The target was an HNH endonuclease signature motif containing protein from Enterococcus.

Target sequence: MDRRGGWNRGKKTGPRKTENRNSLPIGSETVFRGVIHIKTKRGKWEPKHRWLWEQECGPIPDKHIVVFRDGDKNNVVIENLMLVTRHELAILNKKKMLDVPNQYRETAILTGKIMAKSLERGKEIGL

Starting binder sequence: MKKSPTERLKELGEFLDKFPGENSEVLAVFEEYIKNPPKEGDFESFSKFLEKLFKAWEKIKKKEN

Co-folded model of the target and the binder:
């Protein structure tokens, strides 16, 4: 028995998102690896939260990522988006600061940002 | 009006930007956190840590006055 989807034997009419994603109109949405993506042009899908940030706030700065304040990847509204630097994210992950209920996620992110700032200031002053 | 923890953290960040030499008591609280972080999702432990952080900031503000 063919285990890789016998309903997909050379047909292009299946509901699979491979071939059909290329034919979808601009503005269509899909979920890929748990993140909502939006079709922004022919052959191009972008994470919707990154695209939304760029529409509302301009280009994402270098070494920054867009994250969700409440930890809900489906809650893609500009008010739920914030930037963290890669350095801040490394601190958050290394110290497991994001291992909290979603309702405290933004508070934990901000705590990590303040910690990064405080540690950096300590080095500059202490020489 | 009661300020949220997120608002108070933003204000602390701004304070540290304006007064970079006034870091010692806040840094000590962060160092304790690194050694003894709150347990997974334990709101009371995390809340107590934030209380310590804000108390350390209040001590710094009193010295500045």
């Amino acid at each position: 028995m063919d285990r890789r989807g016998g309903w997909n034997r050379g047909k292009k009419t299946g509901p699979r998102k491979t071939e059909n994603r290329n034919s979808l109109p601009i503005g269509s949405e899909t979920v890929f690896r748990g993140v909502i993506h939006i079709k922004t042009k022919r052959g191009k899908w972008e994470p919707k939260h990154r695209w939304l940030w760029e529409q509302e706030c301009g280009p994402i700065p270098d070494k920054h990522i867009v994250v969700f304040r409440d930890g809900d990847k489906n809650n893609v509204v500009i008010e739920n988006l914030m930037l963290v630097t890669r350095h801040e994210l490394a601190i958050l992950n290394k110290k497991k600061m994001l291992d909290v209920p979603n309702q405290y996620r933004e508070t934990a992110i901000l705590t990590g940002k303040i910690m990064a700032k405080s540690l950096e200031r300590g080095k500059e002053i202490g020489l | 009006m009661k300020k949220s923890p997120t608002e108070r953290l933003k204000e602390l960040g701004e304070f540290l930007d304006k007064f970079p030499g006034e870091n010692s008591e806040v840094l000590a609280v962060f160092e304790e956190y690194i050694k003894n972080p709150p347990k997974e999702g334990d709101f009371e432990s995390f809340s107590k840590f934030l209380e310590k952080l804000f108390k350390a900031w209040e001590k710094i503000k009193k010295k500045e006055n």

All structures and effects described here were predicted by computation, and none was measured by experiment.

## Design 1: position 26

The first swap was valine 26 to isoleucine, in the binder's second helix, where the valine grazed the target's Ser118. It likely made the binder neither tighter nor looser than the starting sequence, which remained the incumbent. Isoleucine also just grazed Ser118, so its extra carbon apparently found little to do. New contacts elsewhere, including those from the binder's Leu16 and Phe19 to the target's Arg121, brought no net gain.

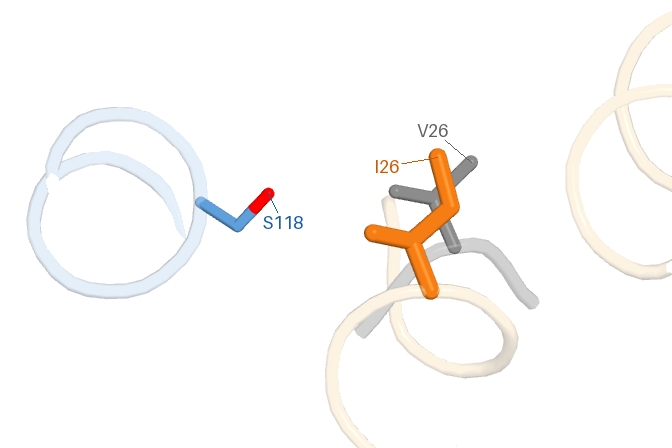
Valine 26 to isoleucine beside the target's Ser118, with the old side chain gray, the new one orange and target residues blue. Throughout, dashed lines are the polar contacts of just the one model drawn; a bond that most other predictions lack is treated as absent in the text.

## Design 2: positions 17 and 23

Aspartate 17 to glutamine was combined with asparagine 23 to threonine. The binder's Asp17, in the first helix, formed salt bridges with the target's Lys117 and Arg121, while Asn23, in the second, hydrogen-bonded to the target's Ser118, including its backbone. The pair was expected to lower affinity sharply. No reliable bound arrangement emerged. Glutamine lacks aspartate's charge and threonine lacks asparagine's amide, so either loss could have been responsible.

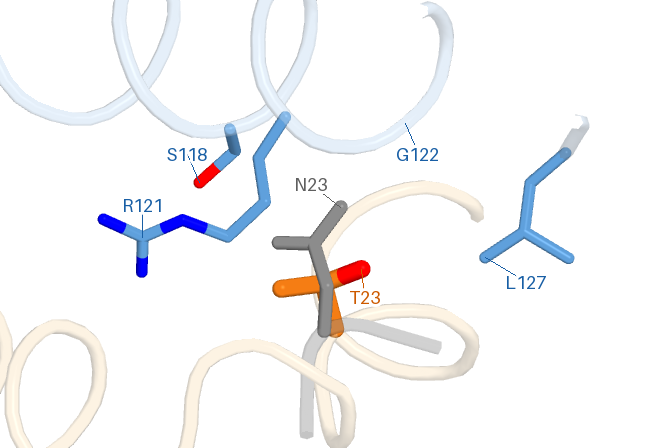
Asparagine 23 to threonine, with the target's Ser118, Arg121, Gly122 and Leu127.

## Design 3: positions 27 and 46

Leucine 27 to asparagine accompanied phenylalanine 46 to histidine. The leucine, in the binder's second helix, lay against the target's Leu119, and the phenylalanine, in the third, against the target's Ala108. With these swaps, the predicted association deteriorated, and the binder could not be placed with confidence. Both put polar groups against nonpolar partners, a plausible cost that could not be divided between them.

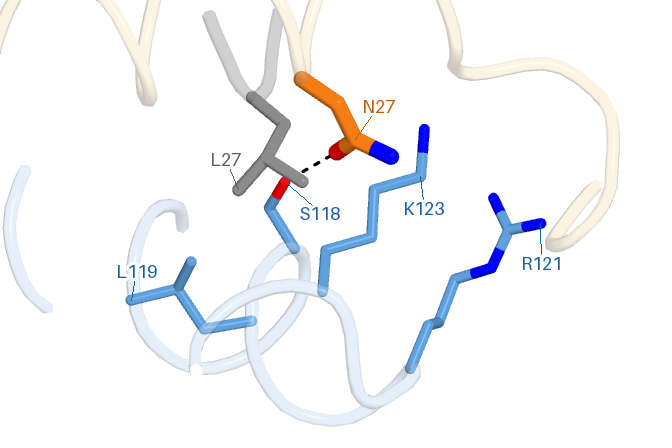
Leucine 27 to asparagine, with the target's Ser118, Leu119, Arg121 and Lys123.

## Design 4: positions 30 and 43

This design made the swaps phenylalanine 30 to tyrosine and phenylalanine 43 to tyrosine. From the binder's second helix, Phe30 rested on the target's Ile114, Met115 and Ser118; from the third, Phe43 met the target's Tyr104. Introducing both was predicted to lower binding greatly, and the modelled complex became unreliable. An added hydroxyl needs room and a hydrogen-bonding partner, which one or both sites may have lacked.

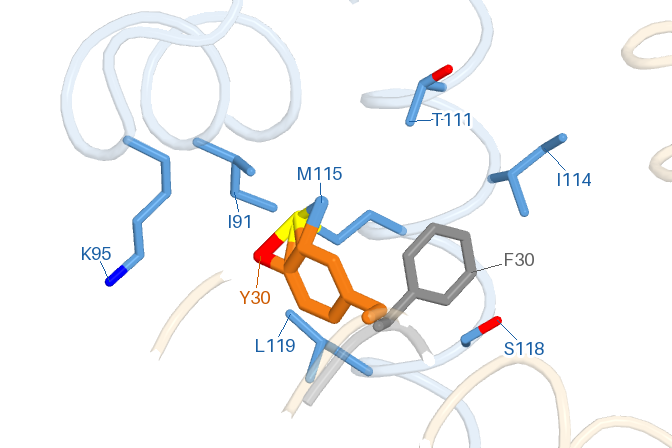
Phenylalanine 30 to tyrosine, with the target's Ile91, Lys95, Thr111, Ile114, Met115, Ser118 and Leu119.

## Design 5: position 21

Glycine 21 to valine altered the loop between the binder's first two helices, where the glycine had no persistent contact with the target. The valine form performed far worse than the incumbent in the predictions and gave no dependable complex. Lost contacts could not explain this. Valine branches close to the backbone and may have been unable to adopt the shape this loop needed.

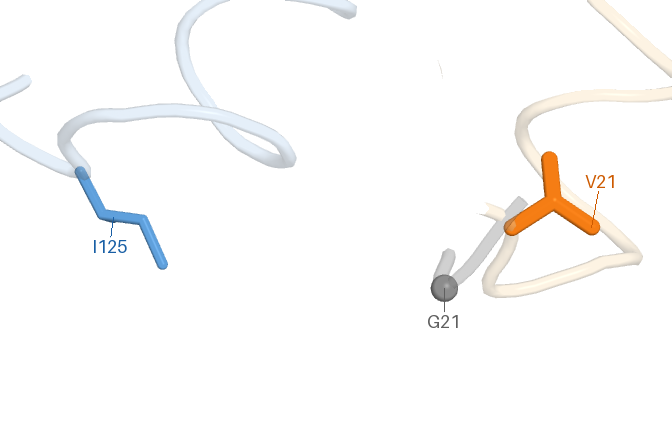
Valine in place of glycine 21, with the target's Ile125.

## Design 6: position 26

Valine 26 to alanine shortened the binder side chain that grazed the target's Ser118. The swap likely made a looser binder than the incumbent, and its placement on the target was uncertain. So light a contact hardly accounted for the loss. Since isoleucine had been tolerated, the position perhaps needed nonpolar bulk to support the binder's own fold.

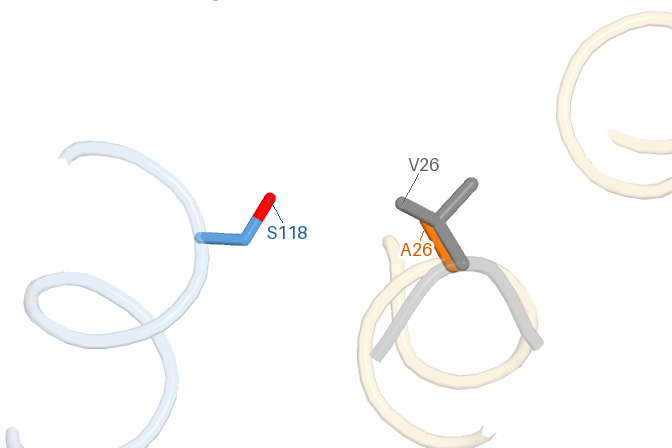
Valine 26 to alanine, with the target's Ser118.

## Design 7: position 30

Phenylalanine 30 to histidine replaced the binder ring that sat on the target's Ile114, Met115 and Ser118. It was expected to lower affinity, and no trustworthy bound structure was obtained. Histidine is smaller and more polar, and burying its nitrogens against isoleucine and methionine would probably cost hydrogen bonds to water without replacing them.

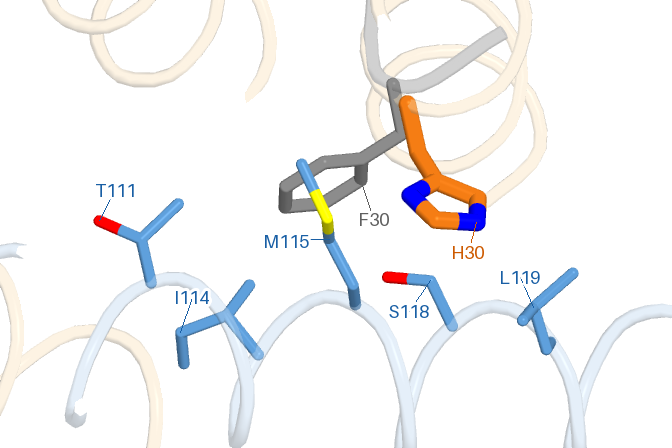
Phenylalanine 30 to histidine, with the target's Thr111, Ile114, Met115, Ser118 and Leu119.

## Design 8: position 47

Serine 47 to leucine changed a residue of the binder's third helix that had no steady partner on the target. With leucine, the predicted association improved, and this design became the incumbent. Leu47 brushed the target's Tyr104, and the binder's Glu40 gained a salt bridge with the target's Lys96. Leucine may have helped by extending the nonpolar surface near the tyrosine or by steadying the helix, which it favors more than serine does.

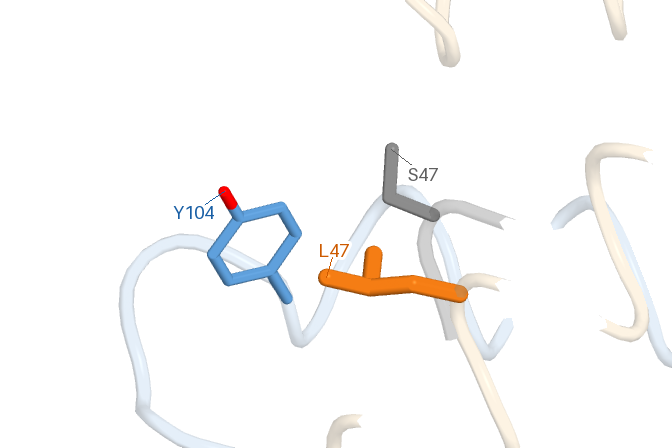
Serine 47 to leucine, with the target's Tyr104.

## Design 9: positions 6 and 26

Threonine 6 to asparagine was paired with valine 26 to isoleucine. The binder's Thr6, early in the first helix, hydrogen-bonded to the target's Thr107 and touched its Glu106 and Leu110; Val26 still grazed the target's Ser118. Introducing the pair was predicted to raise binding, and both swaps were carried forward.

Asn6 kept the hydrogen bond and lay against Thr107 and Leu110, while Ile26 remained marginal. The binder's Leu27 gained a backbone hydrogen bond with the target's Ser118, and Phe46 reached the target's Thr107, although the Glu40 salt bridge disappeared. Isoleucine alone had been neutral in an earlier background, which pointed toward asparagine without excluding a joint effect.

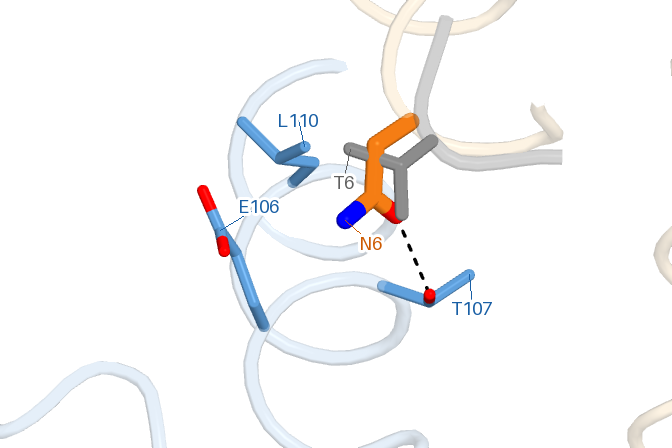
Threonine 6 to asparagine, with the target's Glu106, Thr107 and Leu110.

## Design 10: position 6

Asparagine 6 to serine shortened the binder residue that hydrogen-bonded to the target's Thr107 and nestled against both it and Leu110. The serine form performed worse than the incumbent in the predictions. It preserved the hydrogen bond but lost the close packing. Threonine, asparagine and serine had all made that bond, so the difference probably lay in how well each filled the space around it.

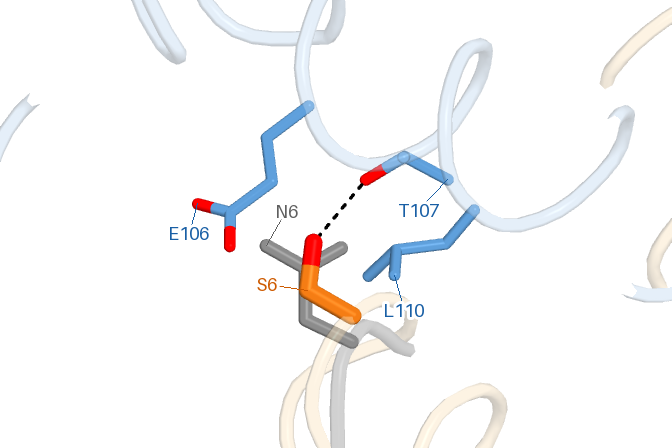
Asparagine 6 to serine, with the target's Glu106, Thr107 and Leu110.

## Design 11: position 49

Phenylalanine 49 to leucine removed a ring in the binder's third helix that pressed on the target's Thr111. The swap likely made a tighter binder, and this design became the incumbent. Leu49 only skimmed the target's Met97 and Thr111. Meanwhile the binder's Leu50 reached the target's Thr107, and Ile34 moved from the target's Lys95 to Met115, with which the binder's Tyr33 lost contact. The smaller side chain may have let its neighbors settle more comfortably.

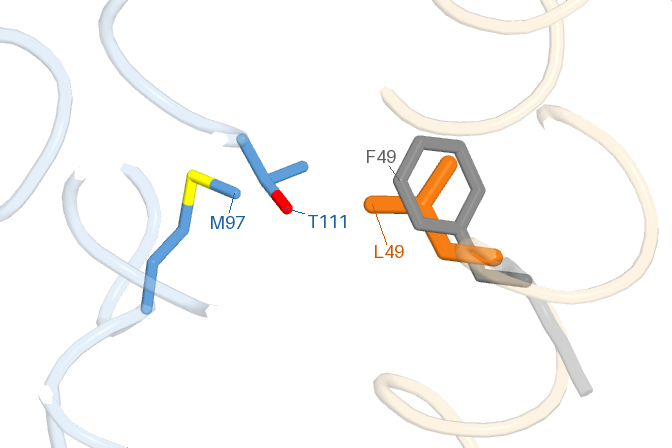
Phenylalanine 49 to leucine, with the target's Met97 and Thr111.

## Design 12: position 43

Phenylalanine 43 to alanine cut back a binder side chain that now covered the target's Val100, Pro101 and Tyr104. It was expected to leave affinity about intact, and the incumbent stood. Alanine still met Pro101 and Tyr104, and the binder's Phe46 gained contact with Tyr104, perhaps compensating for the missing ring. A broad contact had not made the ring indispensable.

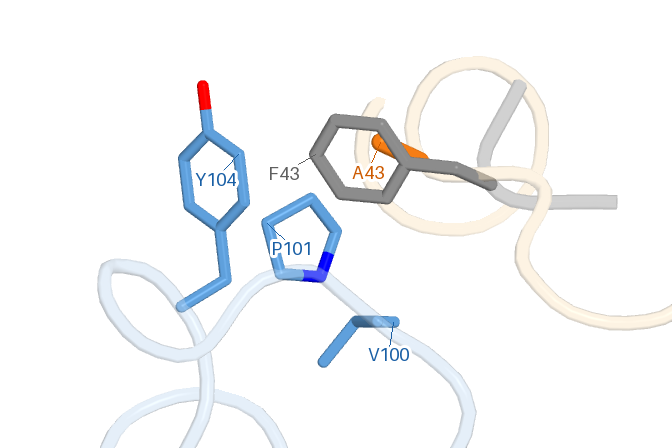
Phenylalanine 43 to alanine, with the target's Val100, Pro101 and Tyr104.

## Design 13: position 10

Lysine 10 to isoleucine replaced a residue in the binder's first helix that leaned on the target's Leu110 and lay near its similarly charged Arg69. The predicted association held, and the swap was not kept. Isoleucine retained the Leu110 contact and removed the like-charge pairing. Any repulsion had probably been mild, and lysine's hydrocarbon stem may already have served the leucine adequately.

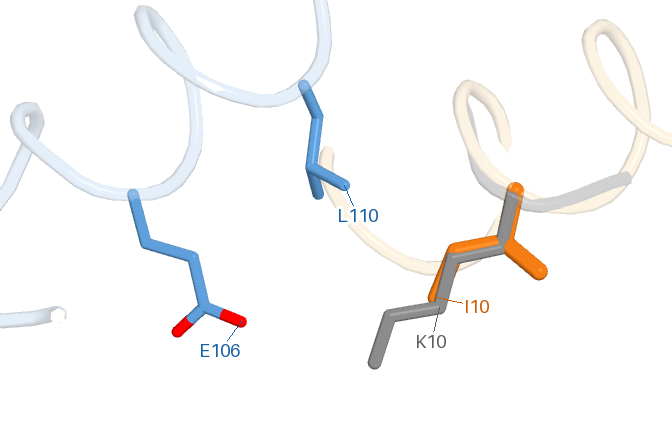
Lysine 10 to isoleucine, with the target's Glu106 and Leu110.

## Design 14: position 5

Proline 5 to leucine changed the start of the binder's first helix, where proline lightly touched the target's Thr107. Introducing leucine was predicted to leave binding much as it was, so the incumbent remained. Leu5 made fuller contact with Thr107, and the binder's Leu50 reached the target's Thr111. Added contact at this edge apparently counted for little, or was offset by losing a proline well suited to starting a helix.

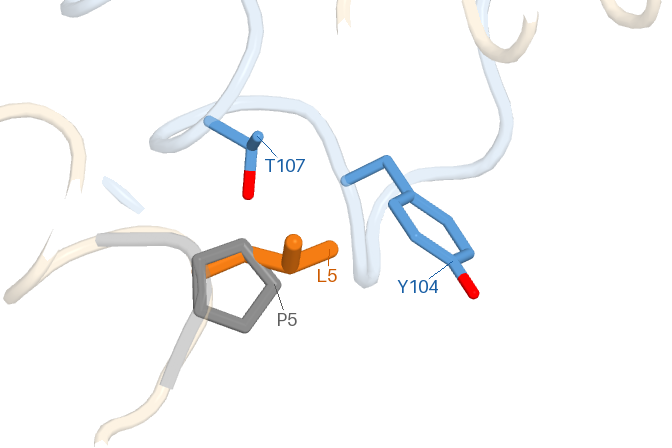
Proline 5 to leucine, with the target's Tyr104 and Thr107.

## Design 15: positions 5 and 21

Proline 5 to leucine was next joined by glycine 21 to glutamate. In the incumbent, Pro5 skimmed the target's Thr107 and Gly21 had no lasting target contact. This form performed on a par with the incumbent in the predictions and was not retained. Leu5 again settled on Thr107, Glu21 found no steady partner, and gains and losses elsewhere seemed to balance. The loop evidently did not require glycine.

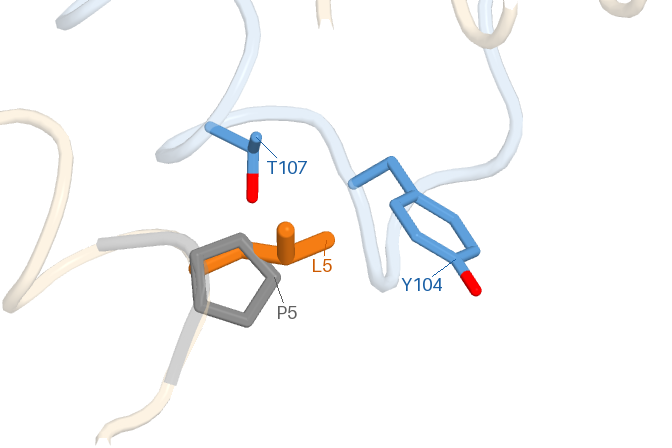
Proline 5 to leucine, with the target's Tyr104 and Thr107.

## Design 16: positions 2 and 40

Lysine 2 to proline and glutamate 40 to proline both fell in binder loops. Lys2 had no regular target contact, and Glu40 only brushed the target's Lys96. Together they likely made the binder neither tighter nor looser, and neither was kept. Pro2 stayed clear of the target, Pro40 grazed its Asp99, and the binder's Gly41 gained a backbone hydrogen bond to that aspartate. These peripheral sites seemed to accept stiffening without benefiting from it.

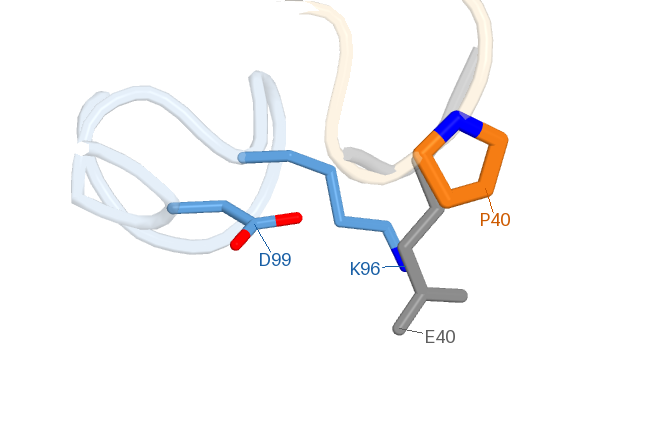
Glutamate 40 to proline, with the target's Lys96 and Asp99.

## Design 17: position 46

Phenylalanine 46 to glutamate replaced a ring in the binder's third helix that was by now bedded among the target's Val100, Thr107, Ala108 and Thr111. The swap was expected to lower affinity. Glutamate made no stable contact with the target, probably because this uncharged patch offered nothing to repay removing a carboxylate from water. The earlier loss in the design containing histidine 46 was consistent with a nonpolar preference here.

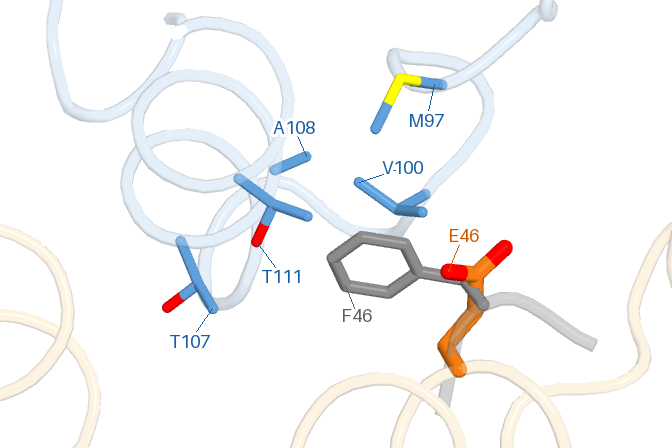
Phenylalanine 46 to glutamate, with the target's Met97, Val100, Thr107, Ala108 and Thr111.

## Design 18: position 21

Glycine 21 to glutamate was made alone, at the binder loop position that lacked a steady target contact. The predicted association held, and the incumbent was unchanged. Glu21 just reached the target's Ile125, while the binder's Pro20 lost contact with the target's Arg121. Although valine had been tested in an earlier background, the contrast suggested that its branching or nonpolar character, more than the mere presence of a side chain, had caused the trouble.

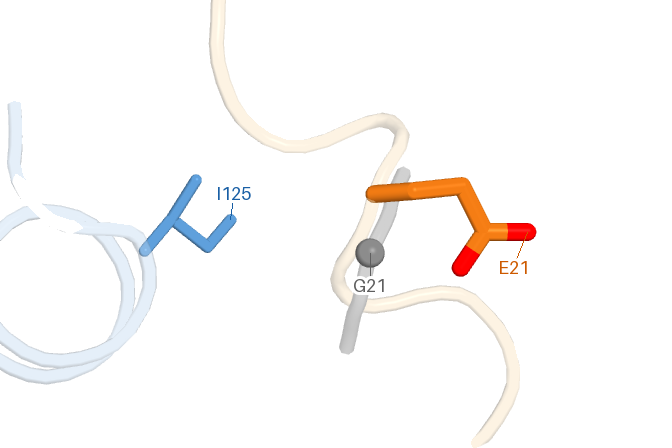
Glycine 21 to glutamate, with the target's Ile125.

## The best design

Design 11 was the best overall, with a confidently modelled interface and predicted binding far better than at the start. It carried threonine 6 to asparagine, valine 26 to isoleucine, serine 47 to leucine and phenylalanine 49 to leucine.

Final binder sequence: MKKSPNERLKELGEFLDKFPGENSEILAVFEEYIKNPPKEGDFESFLKLLEKLFKAWEKIKKKEN

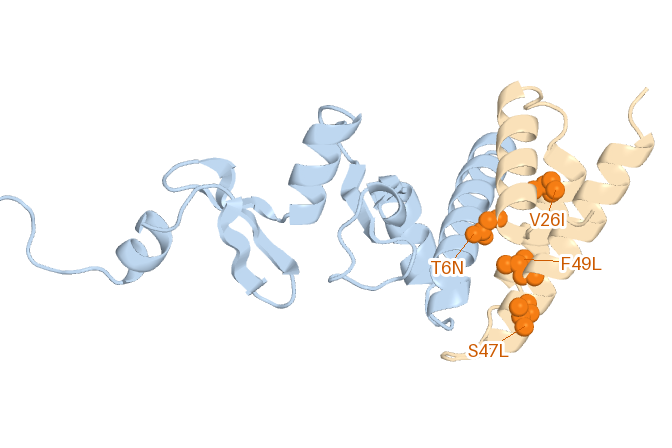
The whole final complex, with the target pale blue, the binder pale orange and the side chains that differ from the start as orange spheres.

## What the target wanted

The predictions favored a mostly nonpolar binder face laid along the target's helix from Tyr104 to Gly122. The binder's Phe30, over the target's Ile114 and Met115, and Phe46, among its Val100, Thr107, Ala108 and Thr111, had the clearest support as large nonpolar anchors. Binder leucines 9, 12, 27 and 50 and Ile34 filled out that face. Leucine was preferred to serine at binder position 47 and to phenylalanine at 49, while position 26 suited valine or isoleucine.

Polar contacts lay toward both ends of the target helix. At binder position 6, the predictions favored asparagine, which combined a hydrogen bond to the target's Thr107 with close packing. The binder's Asp17, facing the target's Lys117 and Arg121, and Asn23, bonded to its Ser118, appeared worth keeping, although they were only changed together.

The predictions argued against histidine at binder position 30, glutamate at 46, serine at 6, alanine at 26 and valine at 21. The paired tyrosines at 30 and 43 and the pairing of Asn27 with His46 were also disfavored. Binder positions 2, 5, 10, 40 and 43 each tolerated a substitution, but none of those swaps brought a clear predicted gain.